# Designing a minibinder against a Weaselvirus HD/PDEase domain protein

The target is an HD/PDEase domain-containing protein from Weaselvirus, and the sequence used here may be just one domain of it. The site is a mostly helical surface near its N-terminus, with adjoining loops.

Target sequence: MFNTFTKCLELAVLAHKGQIDKIGIDYINHPIAVASKTMERTNKEEVHIAAILHDVVEDTVFSIEVLRQLGVPEYSLEIIKLLTKTKGEPNIEYYRRIREHEDAKLVKIADIEHNTSKWRIDLLDDPELKERLLGKYSYAMKALNFEVE

The starting design is a 74-residue minibinder that faces this surface with beta strands and loops.

Starting binder: MSIREKLKRGGEIFPLFNGYYVVPLPNNSPVLVEVIKDEDGNLSAEVEPILNSDVTEEEKEEIAEIVIEFVKSR

The predicted pose of the binder on its target:
Amino acid sequence: MFNTFTKCLELAVLAHKGQIDKIGIDYINHPIAVASKTMERTNKEEVHIAAILHDVVEDTVFSIEVLRQLGVPEYSLEIIKLLTKTKGEPNIEYYRRIREHEDAKLVKIADIEHNTSKWRIDLLDDPELKERLLGKYSYAMKALNFEVE
Amino acid sequence: MSIREKLKRGGEIFPLFNGYYVVPLPNNSPVLVEVIKDEDGNLSAEVEPILNSDVTEEEKEEIAEIVIEFVKSR
């Protein structure tokens, strides 16, 4: 059963250990959900790997170079790089490069779908945070489908 | 606290590729579950902890039952 995805699942579990999401559950649930949703839409293992690892560079001490040294495939790293927003990068440029990459777009759509799940949104106690997150994800979904201003 | 109660507090069962599922456990590493269907259509499950998740054999049996119930309900 040890294939490259399973090794990358173990890596994601290690990298996110101890992290808690905005609704108070273990953060690792999010990458797992995104990978599961991505598997519904593509059979490409390297895209599944990008999905399970998509927040590792953004949210942990692991870098692209460390992931490469641990055996993460180059195509998976390409997608992870595209999904990792850099400080100060305008949202329009971030979403444009994702929209133009079909496999990165699949992962980002799954990411947004999980973050906007009704049961997760309903658990947010702060109405101002809830409004900001819903607005953010509404803009993101538009930008993934259309050129926006 | 039972596995069922732990799953109500922050877990769900995530389908992966064919026959495999991930079950996150609150405050513990997740487990990987393979569901196997025999020639008669009977389901069984093998539970494999990820990164030495601290689950007992009794807990593995509970997880297997829960995942099989989940698969049958879909």
């Amino acid at each position: 059963m040890f294939n490259t995805f399973t090794k990358c699942l173990e890596l994601a579990v290690l990298a996110h250990k101890g992290q808690i999401d905005k609704i108070g559950i273990d953060y690792i649930n999010h990458p797992i959900a995104v990978a599961s949703k991505t598997m519904e839409r593509t059979n490409k293992e390297e895209v599944h790997i990008a999905a399970i690892l998509h927040d590792v560079v953004e949210d942990t001490v692991f870098s692209i170079e460390v992931l490469r040294q641990l055996g993460v495939p180059e195509y998976s790293l390409e997608i992870i790089k595209l999904l990792t927003k850099t400080k100060g990068e305008p949202n329009i440029e971030y979403y444009r490069r994702i929209r133009e990459h079909e496999d990165a777009k699949l992962v980002k759509i799954a990411d947004i779908e999980h973050n906007t799940s009704k049961w997760r949104i309903d658990l947010l106690d702060d109405p101002e945070l809830k409004e900001r997150l819903l607005g953010k994800y509404s803009y993101a979904m538009k930008a993934l489908n259309f050129e926006v201003e | 606290m039972s596995i069922r109660e732990k799953l109500k507090r922050g877990g769900e069962i995530f389908p992966l590729f064919n026959g495999y599922y991930v079950v996150p456990l609150p405050n513990n590493s997740p487990v990987l579950v393979e569901v196997i269907k025999d020639e008669d259509g009977n389901l069984s499950a093998e539970v494999e902890p990820i990164l030495n998740s601290d689950v007992t054999e009794e807990e593995k049996e509970e997880i297997a039952e829960i995942v099989i119930e989940f698969v049958k309900s879909r």

All structures and binding effects here are computed, not measured. Each step makes one swap in the reference, meaning the best design so far.

1. What does Tyr20Phe do on the binder's second strand? The swap is predicted to be neutral. Either ring rests against target Met1, which suggests that the tyrosine hydroxyl adds little. Binder Leu51 loses its contact with target Glu10 at no evident cost, and the reference keeps Tyr20.

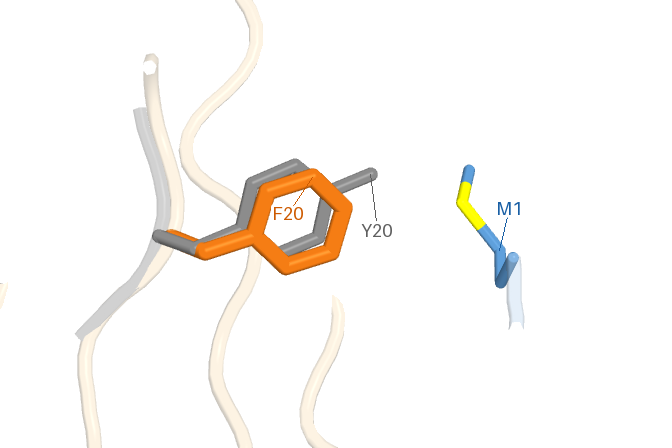
Tyr20Phe beside target Met1, with the old side chain in gray, the new one in orange and target residues in blue. The close-ups each come from a single predicted structure, whose polar contacts are dashed; some don't hold up in repeat predictions, and the text doesn't count them.

2. How does Pro26Leu, further along that strand, fare? Predicted binding is unchanged. The proline only grazes target Asp26, and the leucine finds no lasting partner. The backbone hydrogen bond from binder Asn27 to target Asp26 also disappears, apparently without penalty. Pro26 stays.

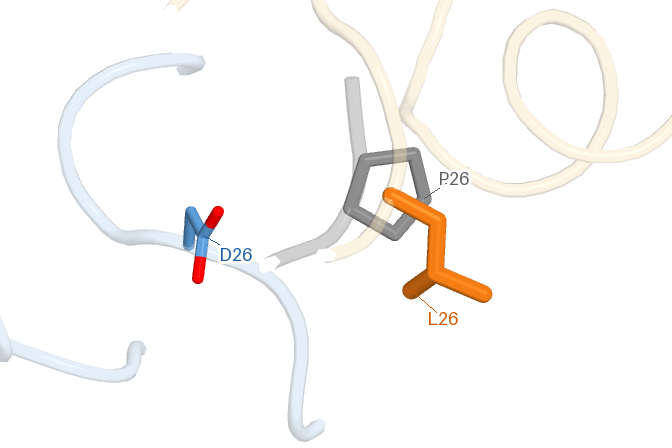
Pro26Leu near target Asp26.

3. What about Pro30Val, on the third strand? This swap is computed to be favorable. Proline lies against target Val13 and Ile32, while valine keeps Val13 and trades Ile32 for Ile28. Nearby, binder Pro24 picks up target Ile32, and binder Asn28 gains a contact with target Lys17 and a backbone hydrogen bond to target Asp26, although binder Ile50 loses target Val13. Valine suits both a beta strand and a nonpolar patch, and it may let the neighboring loop settle closer. This design becomes the reference.

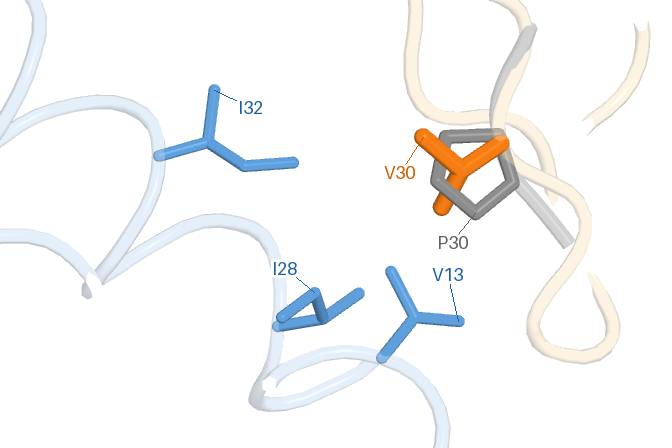
Pro30Val with target Val13, Ile28 and Ile32.

4. What happens with Asn28Tyr, in the loop before that strand? The variant is expected to be a stronger binder. Asparagine touches target Lys17 and hydrogen-bonds to the backbone of Gly18. Tyrosine spreads across target His16, Lys17, Gly18, Gln19, Asp26 and Ile28, with hydrogen bonds to the backbone of His16, Gln19, Tyr27 and Ile28. Its own backbone still bonds to target Asp26. A broad ring with a polar tip seems well matched to a pocket lined with exposed backbone, and Tyr28 is carried forward.

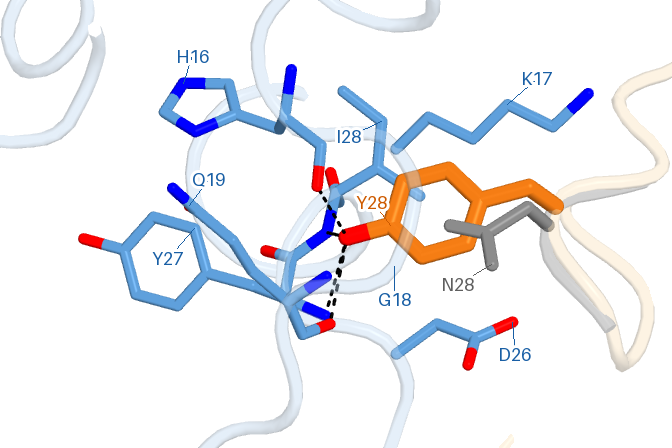
Asn28Tyr among target His16, Lys17, Gly18, Gln19, Asp26, Tyr27 and Ile28.

5. How does the first strand respond to Phe17Leu? The change is predicted to be neutral. Phenylalanine sits against target Phe5 and Met39, whereas leucine touches Met39 and His48, and binder Leu16 adds a contact with target Ser36. One set of contacts appears to substitute for another, so the reference retains Phe17.

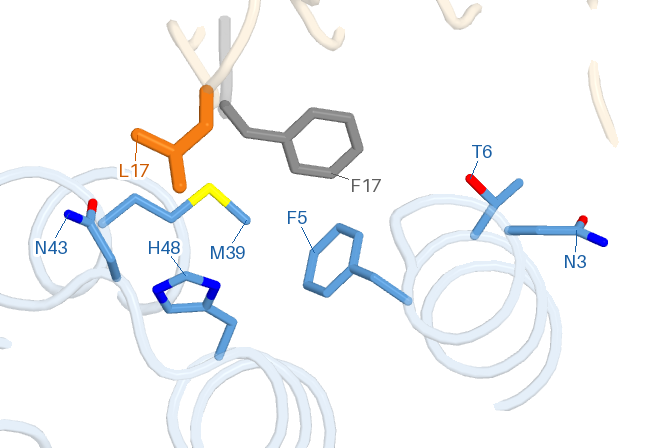
Phe17Leu with target residues including Phe5, Met39 and His48.

6. What is the effect of Glu46Val on the fourth strand? Predicted binding stays about the same. Neither side chain makes a persistent contact with the target, which probably explains why exchanging a charge for a nonpolar group matters so little. Glu46 remains.

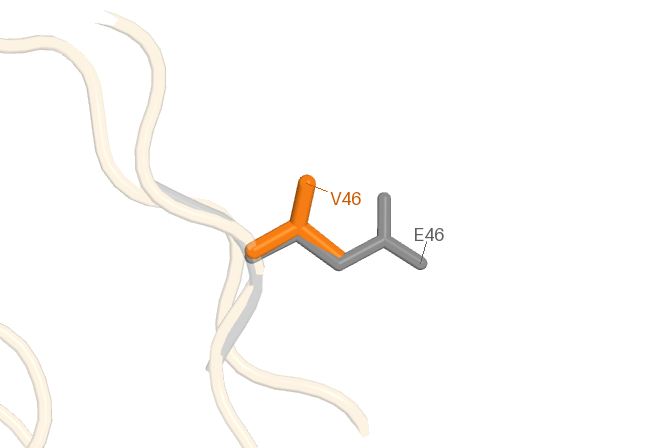
Glu46Val, with no target residue close enough to be drawn.

7. Back on the second strand, what does Pro24Ser do? It is predicted to be beneficial. Proline leans on target Asn29 and Ile32, while serine makes a hydrogen bond to Asn29. That same target residue gains a hydrogen bond from the backbone of binder Gly10 and a contact with binder Phe14. In exchange, Phe14 loses target Ser36, and binder Leu16 and Phe17 lose target Phe5. A small hydroxyl group plausibly complements the asparagine's amide better than a proline ring does. Ser24 joins the reference.

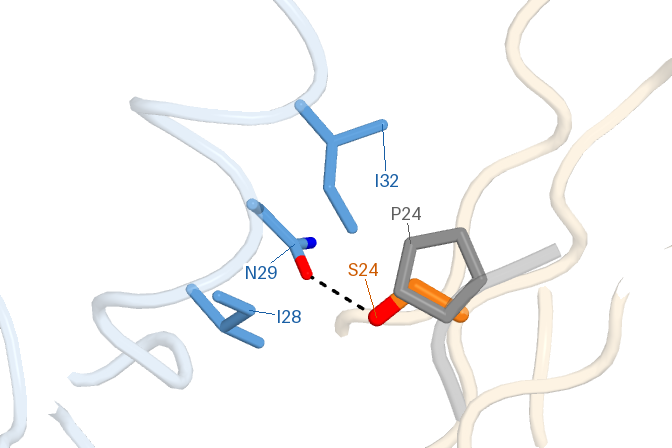
Pro24Ser with target Ile28, Asn29 and Ile32.

8. And Leu25Arg, one position along? Predicted binding is reduced. Both side chains merely brush target Asp26, and the arginine forms no salt bridge with it. The contacts do not explain the loss, though leucine may help support the binder's own fold. Leu25 is kept.

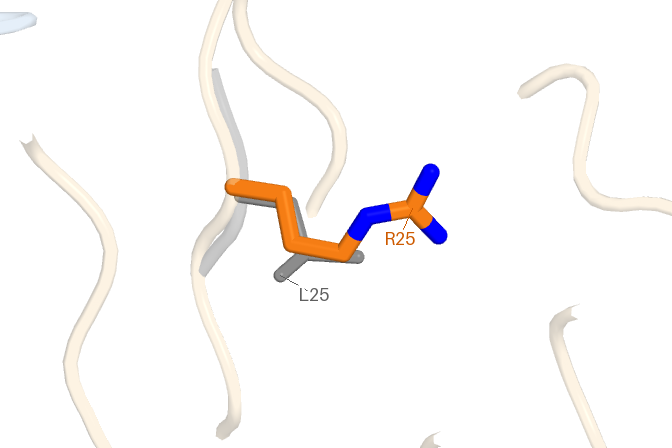
Leu25Arg, with no target residue near enough to be shown.

9. What comes of Phe17Met on the first strand? The swap is computed to be neutral. In the current reference, phenylalanine touches target Met39 and His48, and methionine keeps both while also reaching Asn43. Together with step 5, this suggests that several sizeable nonpolar side chains serve about equally well here. Phe17 stays in place.

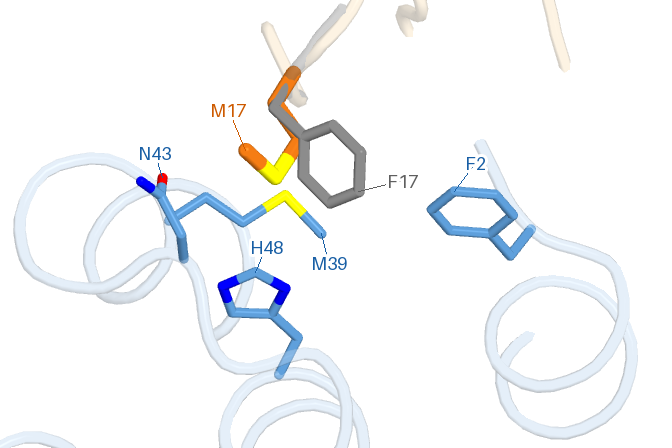
Phe17Met with target Phe2, Met39, Asn43 and His48.

10. How does Pro15Thr compare, on the same strand? Predicted binding is essentially unchanged. Both residues hydrogen-bond to target Ser36 through their own backbone, so the interaction seems indifferent to which of the two side chains is attached. The reference keeps Pro15.

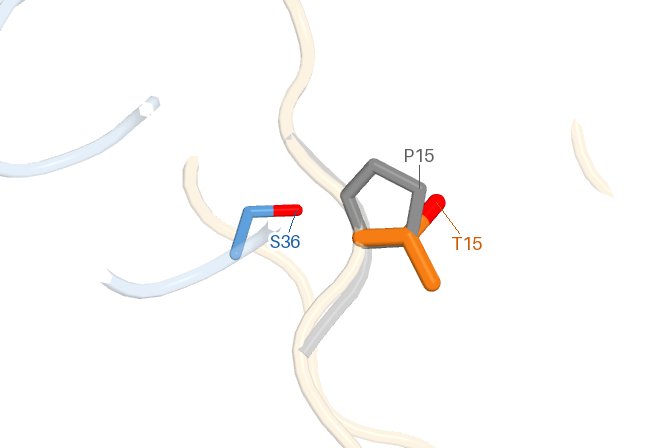
Pro15Thr beside target Ser36.

11. What does Phe14Arg do next door? It is predicted to be strongly deleterious. Phenylalanine covers target Asn29, Ile32 and Ala33. Arginine keeps Ile32 and Ala33 and adds Ser36, but it loses Asn29 and brings a positive charge close to target Lys37. Binder Leu16 and Phe17 regain target Phe5, which does not make up the difference. Removing the ring from a largely nonpolar patch and introducing repulsion probably both contribute. Phe14 is retained.

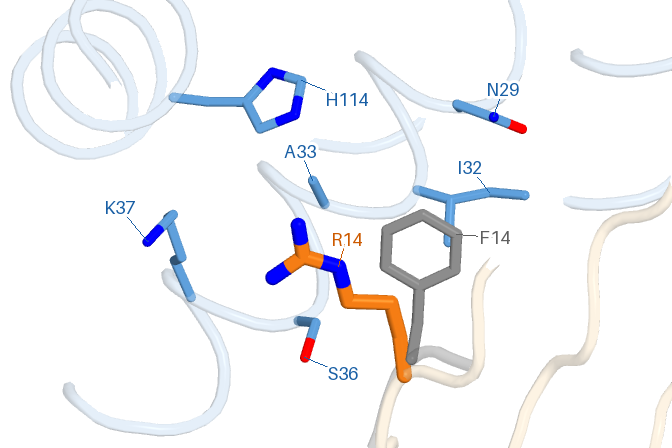
Phe14Arg with target residues including Asn29, Ile32, Ala33, Ser36 and Lys37.

12. What about Leu32Ile, on the third strand? The variant is expected to bind about as well as the reference. Leucine makes only glancing contact with target Thr6, while isoleucine settles against Thr6 and Leu9. The closer fit brings no clear predicted gain, and Leu32 stays.

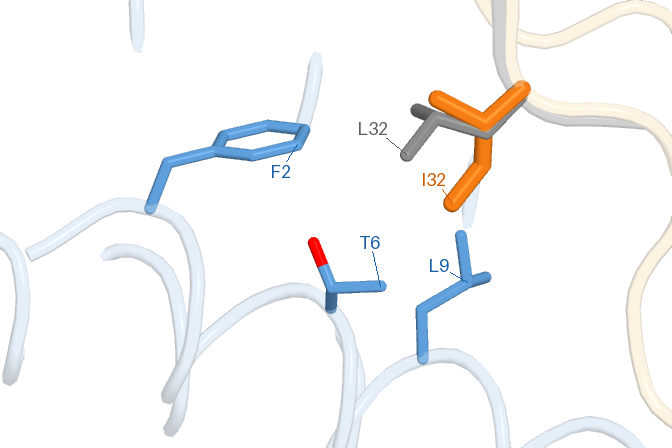
Leu32Ile with target Phe2, Thr6 and Leu9.

13. How does the loop respond to Tyr28Lys? This swap is computed to be unfavorable. Lysine preserves only the contact with target Lys17 and the bond from its own backbone to target Asp26. The rest of the tyrosine's packing is gone, along with its hydrogen bonds to the target backbone. As with the original asparagine, a side chain without the ring appears unable to fill this pocket. Tyr28 remains.

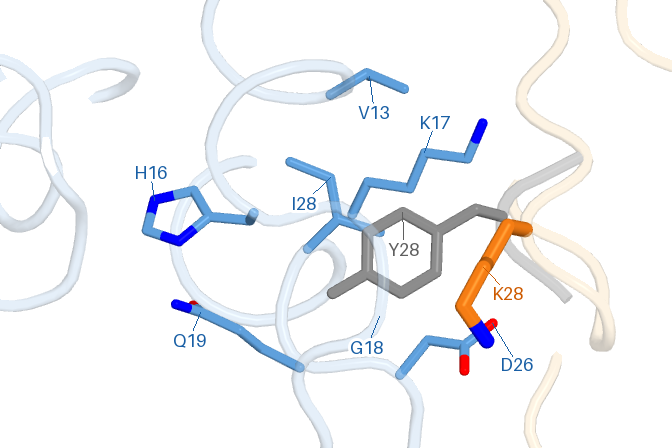
Tyr28Lys with target residues including His16, Lys17, Gly18, Gln19, Asp26 and Ile28.

14. What happens with Leu32Ala on the third strand? It is predicted to be neutral. Alanine gives up the faint contact with target Thr6, while binder Leu16 and Phe17 pick up target Phe5, and Phe17 also reaches Thr6. Since leucine, isoleucine and alanine perform alike, binder position 32 probably contributes little to the interface. The reference is unaltered.

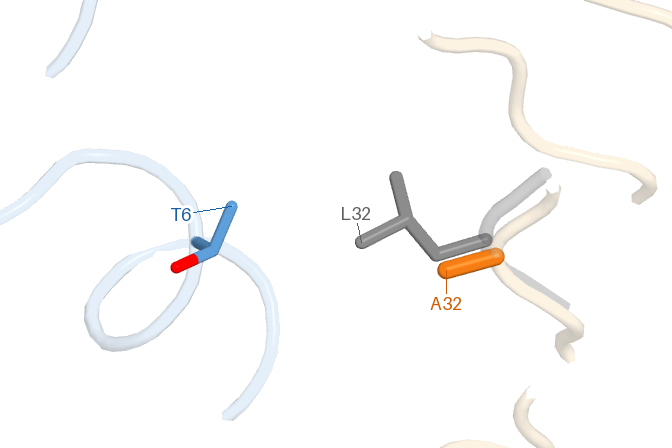
Leu32Ala near target Thr6.

15. How does Phe14Met fare on the first strand? The variant is expected to be a weaker binder. Methionine holds on to target Ile32 and Ala33 but loses Asn29, and binder Leu16 and Phe17 again recover target Phe5. Methionine is uncharged, so repulsion cannot account for this drop. Both replacements at position 14 lose the ring and the Asn29 contact, which suggests that the flat aromatic shape matters, with charge perhaps explaining arginine's larger penalty. Phe14 stays.

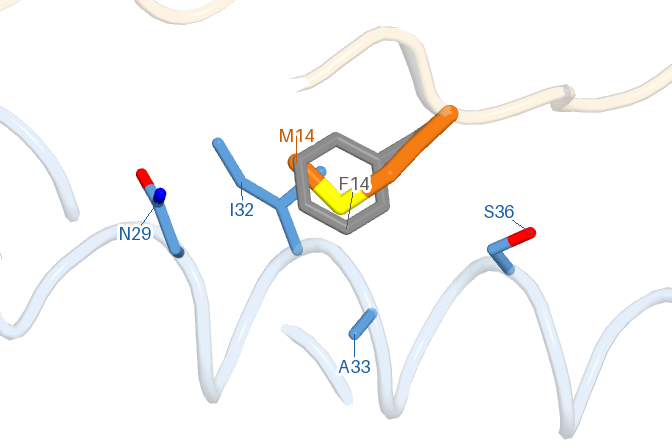
Phe14Met with target Asn29, Ile32, Ala33 and Ser36.

16. What does Asn27Glu do in the loop after the second strand? Predicted binding is unchanged. Both residues use their backbone to hydrogen-bond to target Asp26, and the added negative charge carries no apparent cost, perhaps because the side chain takes no part in that bond. Asn27 is kept.

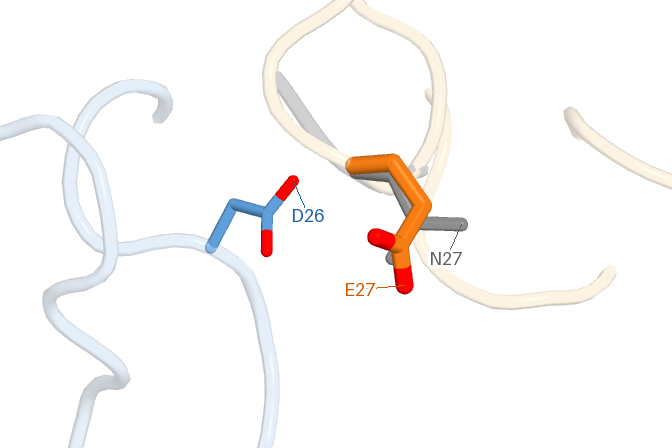
Asn27Glu beside target Asp26.

The best design overall is the reference from step 7, which carries Pro24Ser/Asn28Tyr/Pro30Val. Its predicted binding is greatly improved over the start, and its interface is modelled with confidence.

Final binder: MSIREKLKRGGEIFPLFNGYYVVSLPNYSVVLVEVIKDEDGNLSAEVEPILNSDVTEEEKEEIAEIVIEFVKSR

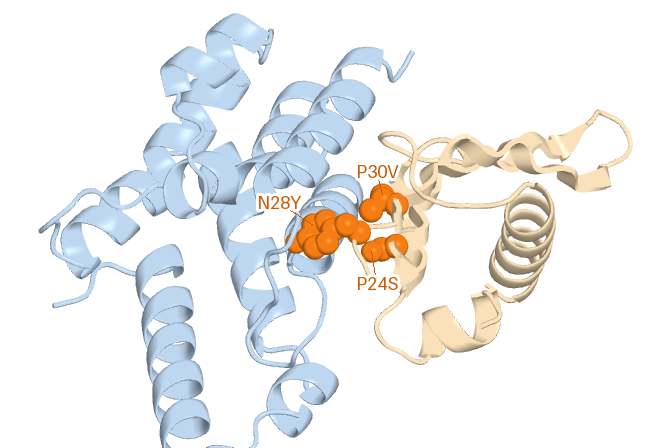
The whole final complex, with the target in pale blue, the binder in pale orange and the side chains that differ from the start as orange spheres.

So what does this target want from a binder? The predictions favor two aromatic anchors. One is binder Tyr28, whose ring and hydroxyl fit between the target's His16 to Gln19 and Asp26 to Ile28 segments. The other is binder Phe14, lying over target Asn29, Ile32 and Ala33. They also favor a small hydrogen-bonding serine at binder position 24, facing target Asn29, and a compact nonpolar valine at position 30, against target Val13.

Around these, binder Leu16, Val22, Ile50 and Leu51 supply further packing in the model, though none was varied. Binder position 17 accepts phenylalanine, leucine or methionine against target Met39, and position 20 accepts either tyrosine or phenylalanine. Positions 15 and 27 bond through their backbone and, like 26, 32 and 46, tolerate the swaps tried.

The predictions argue against giving up either aromatic anchor, above all for a positive charge at binder position 14, close to target Lys37. They also disfavor arginine in place of binder Leu25, even though that position hardly meets the target.